Engineer: The target is a helix-turn-helix domain-containing protein from Gammaproteobacteria: MFSSPTPVEINNIRRNILMTTPVSLMDDQMVDMAFITQLNGLTDKWFYRLIRDGAFPAPIKLGRSSRWLKSEVEAWLQARIAQPRP

The starting minibinder is: PLSLAELAIRARIALVTLEDISKLLSERFHRRFSARIARLIEESRGMTDREFVREAARLLREMAEAAKASEDPDLRALGREIEAYAERLERAQ

A model of the two together, with the target as the first chain:
């Protein structure tokens, strides 16, 4: 017993076909230190120490402001969470 | 107010961040807690979010007490921040 696709299913198939293009880097967001500190509850001075020692991604400098790509911060977190430790 | 799921994610991030920071500040402190952090993170895959938040708060309290007792003022400052974070986790349960 077979049923016909619904209009919603047909539109989803069309949308999936049209969405074959890769997501560009222009869709990435920039985040600031406040975003980073909200993720862990620690203050910014510890992250500046990590940056200095190469343990956290270096910022993109926009004048006096420090910014990171959101994808950079997420990749750093994912690597830490996923890594086995002795 | 954060959900337990969000608190669990943030606590996991805090623990791995603290391991990196503690390595920079004190080899002795890092050696004392590194294996316990690693074990809790490994075991977290089998815990509910509530169980993990509780265990994370307990470990953070122990770390805070040890850090606050240090002769190193940087480690004492970190200890006070760890303590404030542990208190927030405890209140959220």
């Amino acid at each position: 017993m077979f049923s016909s696709p619904t209009p919603v299913e047909i539109n989803n198939i069309r949308r999936n076909i049209l969405m074959t293009t890769p997501v560009s880097l222009m869709d990435d967001q920039m985040v600031d230190m406040a975003f980073i500190t909200q993720l862990n509850g620690l203050t910014d001075k510890w992250f500046y120490r990590l940056i200095r020692d190469g343990a956290f991604p270096a910022p993109i400098k926009l004048g006096r402001s420090s910014r990171w790509l959101k994808s950079e911060v997420e990749a750093w977190l994912q690597a830490r969470i996923a890594q086995p430790r002795p | 107010p954060l959900s337990l799921a969000e608190l669990a994610i943030r606590a996991r991030i805090a623990l791995v961040t603290l391991e990196d920071i503690s390595k920079l500040l004190s080899e002795r402190f890092h050696r004392r807690f590194s294996a316990r952090i690693a074990r809790l993170i490994e075991e977290s895959r089998g815990m509910t979010d509530r169980e993990f938040v509780r265990e994370a708060a307990r470990l953070l309290r122990e770390m805070a007490e040890a850090a606050k007792a240090s002769e190193d003022p940087d480690l004492r400052a970190l200890g006070r921040e760890i303590e404030a974070y542990a208190e927030r986790l405890e209140r959220a349960q």

Analyst: Every structure and outcome here comes from computational prediction, with nothing measured in a lab.

Engineer: Binder Y85, in helix 4, rests against target G41. What outcome for binding would you anticipate from Y85I?

Analyst: A large predicted improvement, so this variant becomes the baseline. I85 keeps target G41 and also reaches L42. A compact, branched side chain probably fits this loop better than the aromatic ring.

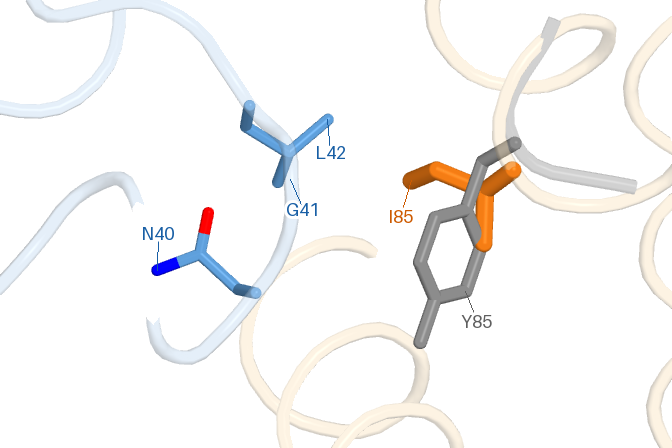
Y85I with the old binder laid onto the new pose, showing the old side chain in gray, the new in orange, and target N40, G41 and L42 in blue. Throughout, dashed lines are the polar contacts of just the one model drawn; a bond that most other predictions lack is treated as absent in the text.

Engineer: Binder I9, in helix 1, has no steady target contact. How does the I9E variant bind compared with the baseline?

Analyst: It is predicted to bind more weakly. The glutamate finds no steady partner either, so the contacts don't explain the decline.

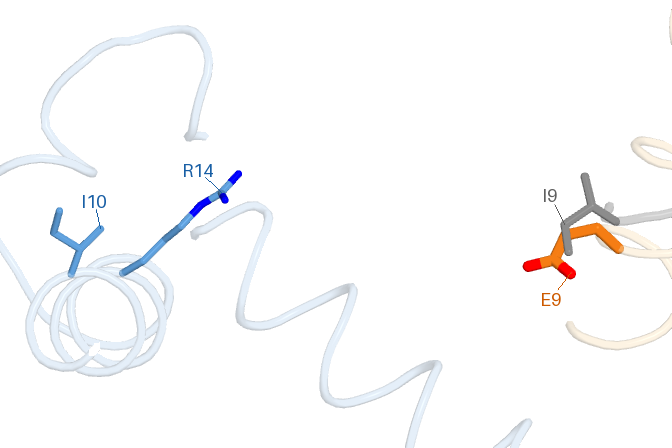
I9E, with target I10 and R14.

Engineer: Binder T17, in helix 1, nestles against target L42, F47 and W76. What does T17N do to binding?

Analyst: It greatly weakens predicted binding, and no reliable pose emerges. Asparagine is more polar and lacks threonine's methyl group, which likely suits that hydrophobic patch.

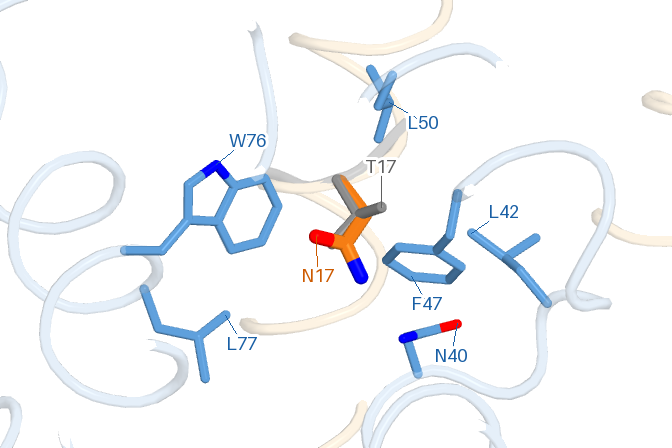
T17N laid onto the earlier pose, with target L42, F47 and W76.

Engineer: Next door, binder V16 touches target R80 and I81. What would you expect from V16P?

Analyst: A steep predicted decline, with the binder's placement uncertain. Proline cannot donate a backbone hydrogen bond and probably distorts helix 1, which carries much of the interface.

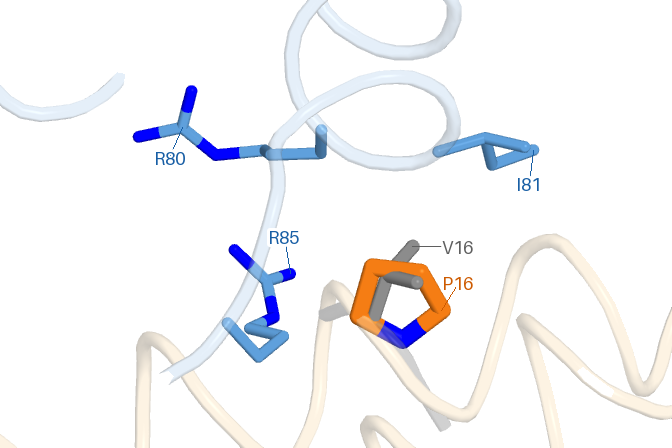
V16P laid onto the earlier pose, with target R80, I81 and R85.

Engineer: Binder L18, also in helix 1, leans on target L42. How does the L18A variant compare with the baseline?

Analyst: It is modelled to bind far more weakly. Alanine only grazes target L42, while binder V16 loses target I81 and binder T17 loses target W76. Leucine's bulk may help seat the whole helix.

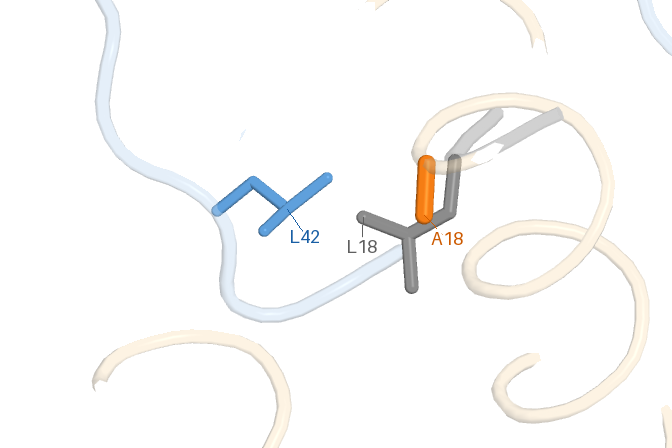
L18A, with target L42.

Engineer: At that same contact with target L42, what does L18S do to binding?

Analyst: It sharply weakens predicted binding and leaves no dependable pose. Serine is small, like alanine, and polar too, so both results suggest a need for hydrophobic bulk.

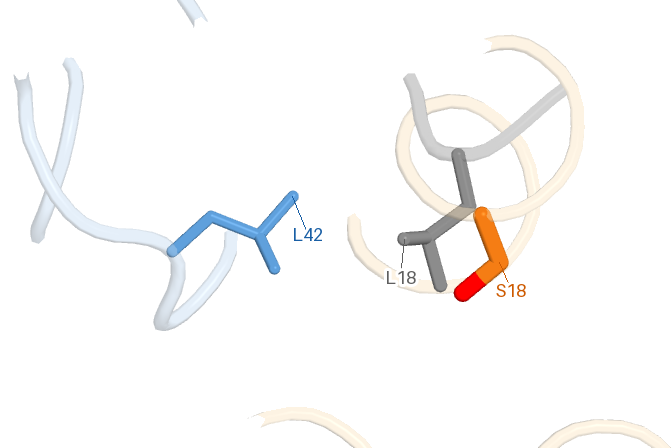
L18S laid onto the earlier pose, with target L42.

Engineer: Binder I85 covers target G41 and L42. What would you anticipate from I85A?

Analyst: A predicted decline. Alanine holds neither contact, and a new hydrogen bond from binder R88 to the backbone of target G41 apparently doesn't compensate. Of the three residues compared here, only isoleucine engages target L42, which may be its advantage.

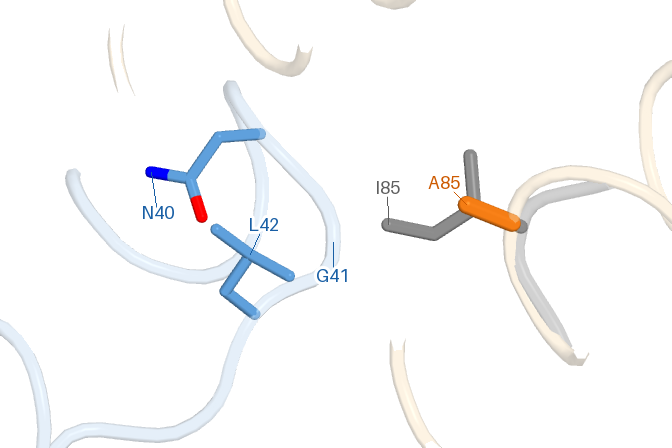
I85A, with target N40, G41 and L42.

Engineer: Back at binder V16, against target R80 and I81, how does the V16M variant bind relative to the baseline?

Analyst: Much more weakly, by prediction. Methionine keeps both partners, but binder R12 loses target I81. The longer side chain may crowd its neighbours, though that contact change hardly explains so large a drop.

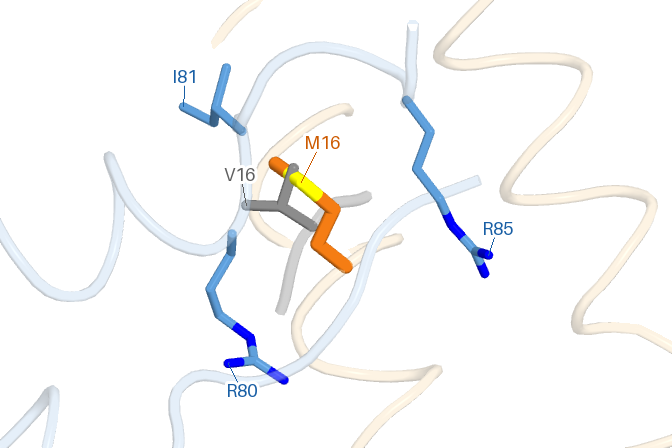
V16M, with target R80, I81 and R85.

Engineer: Binder E6, early in helix 1, makes no lasting contact with the target. What does E6M do?

Analyst: It weakens predicted binding. Methionine gains no steady partner, and binder V16 loses target I81. The effect may be indirect, and the contacts leave its cause unclear.

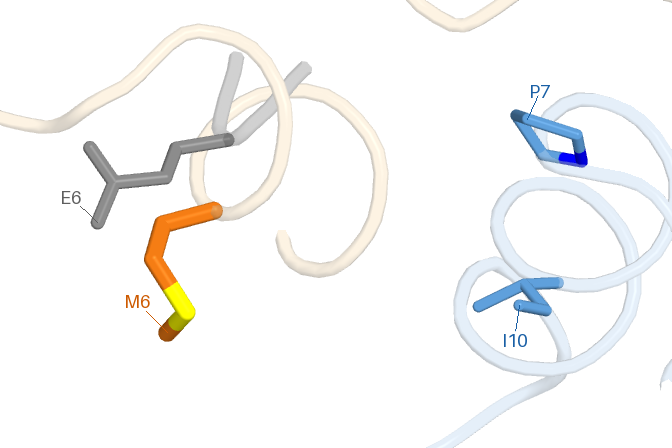
E6M, with target P7 and I10.

Engineer: Binder L25, late in helix 1, lies against target W46. What outcome would you expect from L25D?

Analyst: A large computed decline. Aspartate forms a salt bridge with target R49, but gives up W46 and sits near the target's like-charged D53. Binder V16 and T17 also lose target I81 and W76, respectively. Lost packing and repulsion probably outweigh the new bridge.

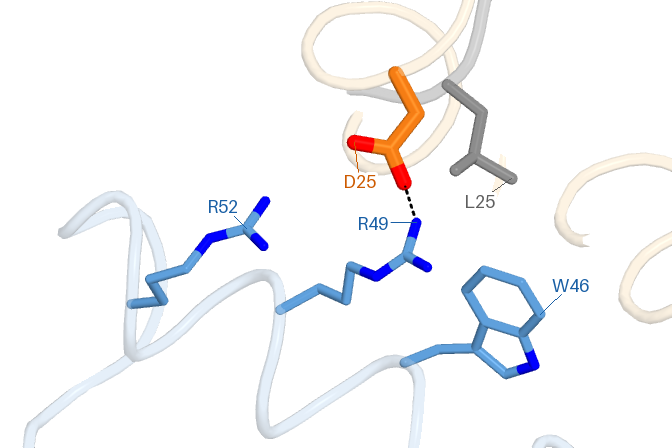
L25D, with target W46, R49 and R52.

Engineer: Binder D74, in helix 4, forms a salt bridge with target R49. How does the D74Q variant compare with the baseline?

Analyst: It is expected to bind more weakly. Glutamine hydrogen-bonds to target R49, and binder V16 loses target I81. A neutral amide seems a poorer partner for arginine than a negative charge.

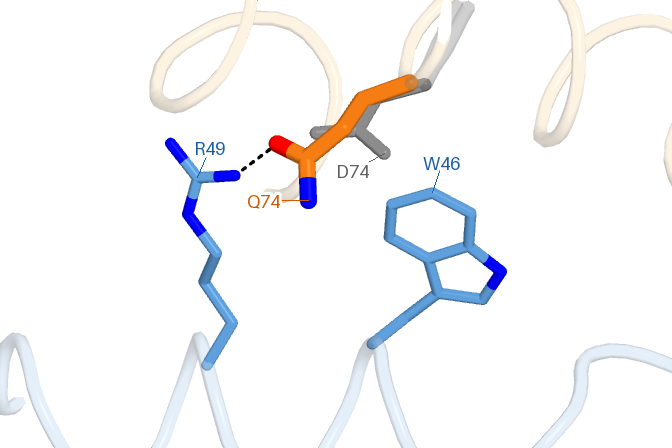
D74Q, with target W46 and R49.

Engineer: Binder E81, in helix 4, fits against target T43 and W46, hydrogen-bonding to both side chains and to the T43 backbone. What does E81W do to binding?

Analyst: It severely weakens modelled binding, with no trustworthy pose. Tryptophan cannot accept hydrogen bonds as a carboxylate does, and it may be too bulky here.

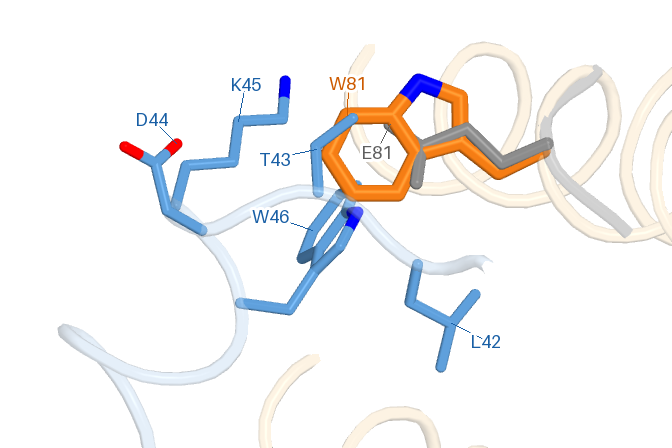
E81W laid onto the earlier pose, with target L42, T43, D44, K45 and W46.

Engineer: Binder I13, in helix 1, sits among target L39, N40 and L77. What would you anticipate from I13N?

Analyst: A predicted improvement, and the mutation joins Y85I in the baseline. Asparagine keeps all those neighbours and adds a hydrogen bond to the backbone of target L39. It probably fills similar space while satisfying a polar group that isoleucine cannot.

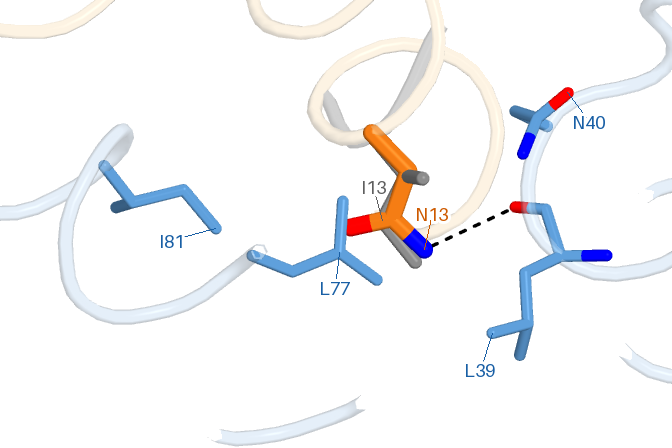
I13N, with target L39, N40, L77 and I81.

Engineer: Binder I9 still has no steady target partner. How does the I9E variant of this baseline bind by comparison?

Analyst: Far more weakly in the prediction, which settles on no clear pose. Glutamate is disfavored in both backgrounds, although direct contacts don't reveal why.

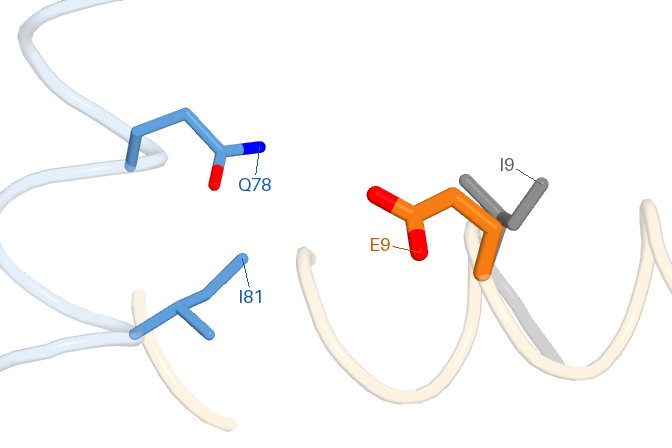
I9E laid onto the earlier pose, with target Q78 and I81.

Engineer: Binder L25 still rests on target W46. What does L25M do to binding?

Analyst: It greatly weakens predicted binding, leaving the docking uncertain. Since methionine and aspartate both fare poorly, leucine's branched shape may matter alongside its hydrophobicity.

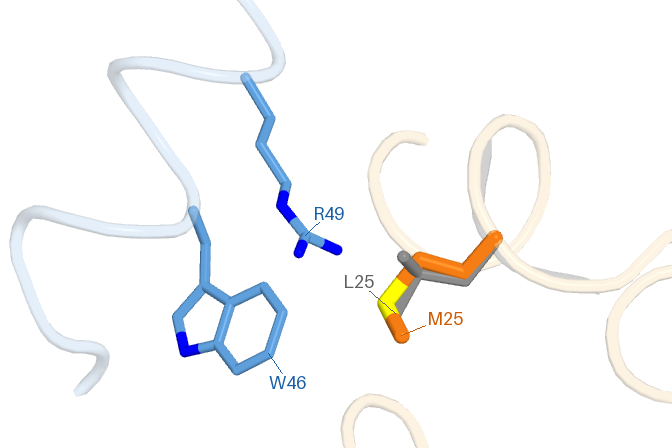
L25M, with target W46 and R49.

Engineer: Binder L24, in helix 1, tucks against target R49, L50 and D53. What would you expect from L24Y?

Analyst: A large predicted decline, without a reliable arrangement of the two chains. Tyrosine's ring is plausibly too big for the space against that target helix.

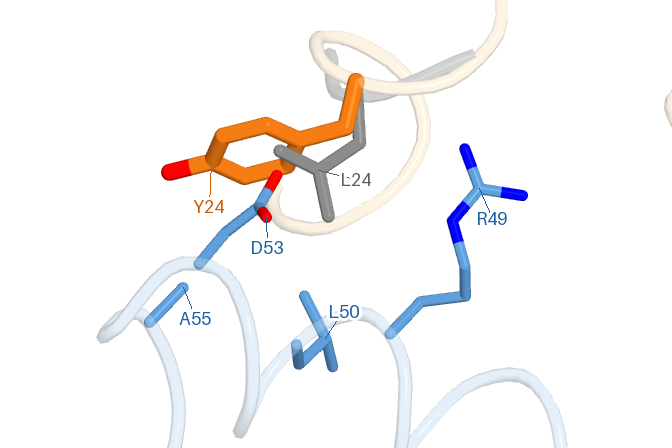
L24Y laid onto the earlier pose, with target R49, L50, D53 and A55.

Engineer: Which design ranks best overall?

Analyst: Y85I+I13N, which has a confidently modelled interface and is predicted to bind far better than the start: PLSLAELAIRARNALVTLEDISKLLSERFHRRFSARIARLIEESRGMTDREFVREAARLLREMAEAAKASEDPDLRALGREIEAIAERLERAQ

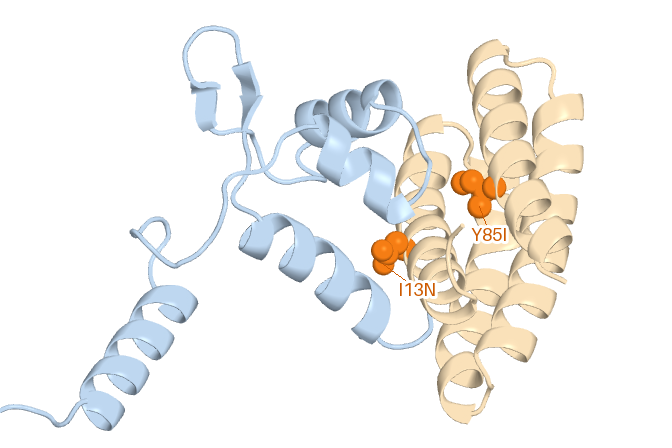
The whole final complex, with the target pale blue, the binder pale orange, and the Y85I+I13N side chains as orange spheres.

Engineer: What does this target want from a binder?

Analyst: The predictions favor a closely fitted, largely hydrophobic face on helix 1. Binder V16 meets target R80 and I81, and binder T17 meets target L42, F47 and W76, both with small branched side chains. Leucines suit binder positions 18, 24 and 25, against target L42, L50 and W46, respectively. At binder position 13, asparagine is favored, combining packing with a hydrogen bond to the target's L39 backbone. Binder I21 touches target W46 and L50, and binder D20 pairs with target R80, though no variant probes either.

On helix 4, the predictions favor acidic side chains at binder position 74, for target R49, and position 81, for target T43 and W46. They prefer isoleucine at position 85, over target G41 and L42.

In the binder, they disfavor proline or methionine at 16, asparagine at 17, small side chains at 18 or 85, bulky rings at 24, 81 or 85, aspartate or methionine at 25, and losing the charge at 74. They also favor keeping binder E6 and I9, so a position without a steady target contact is not necessarily free to change.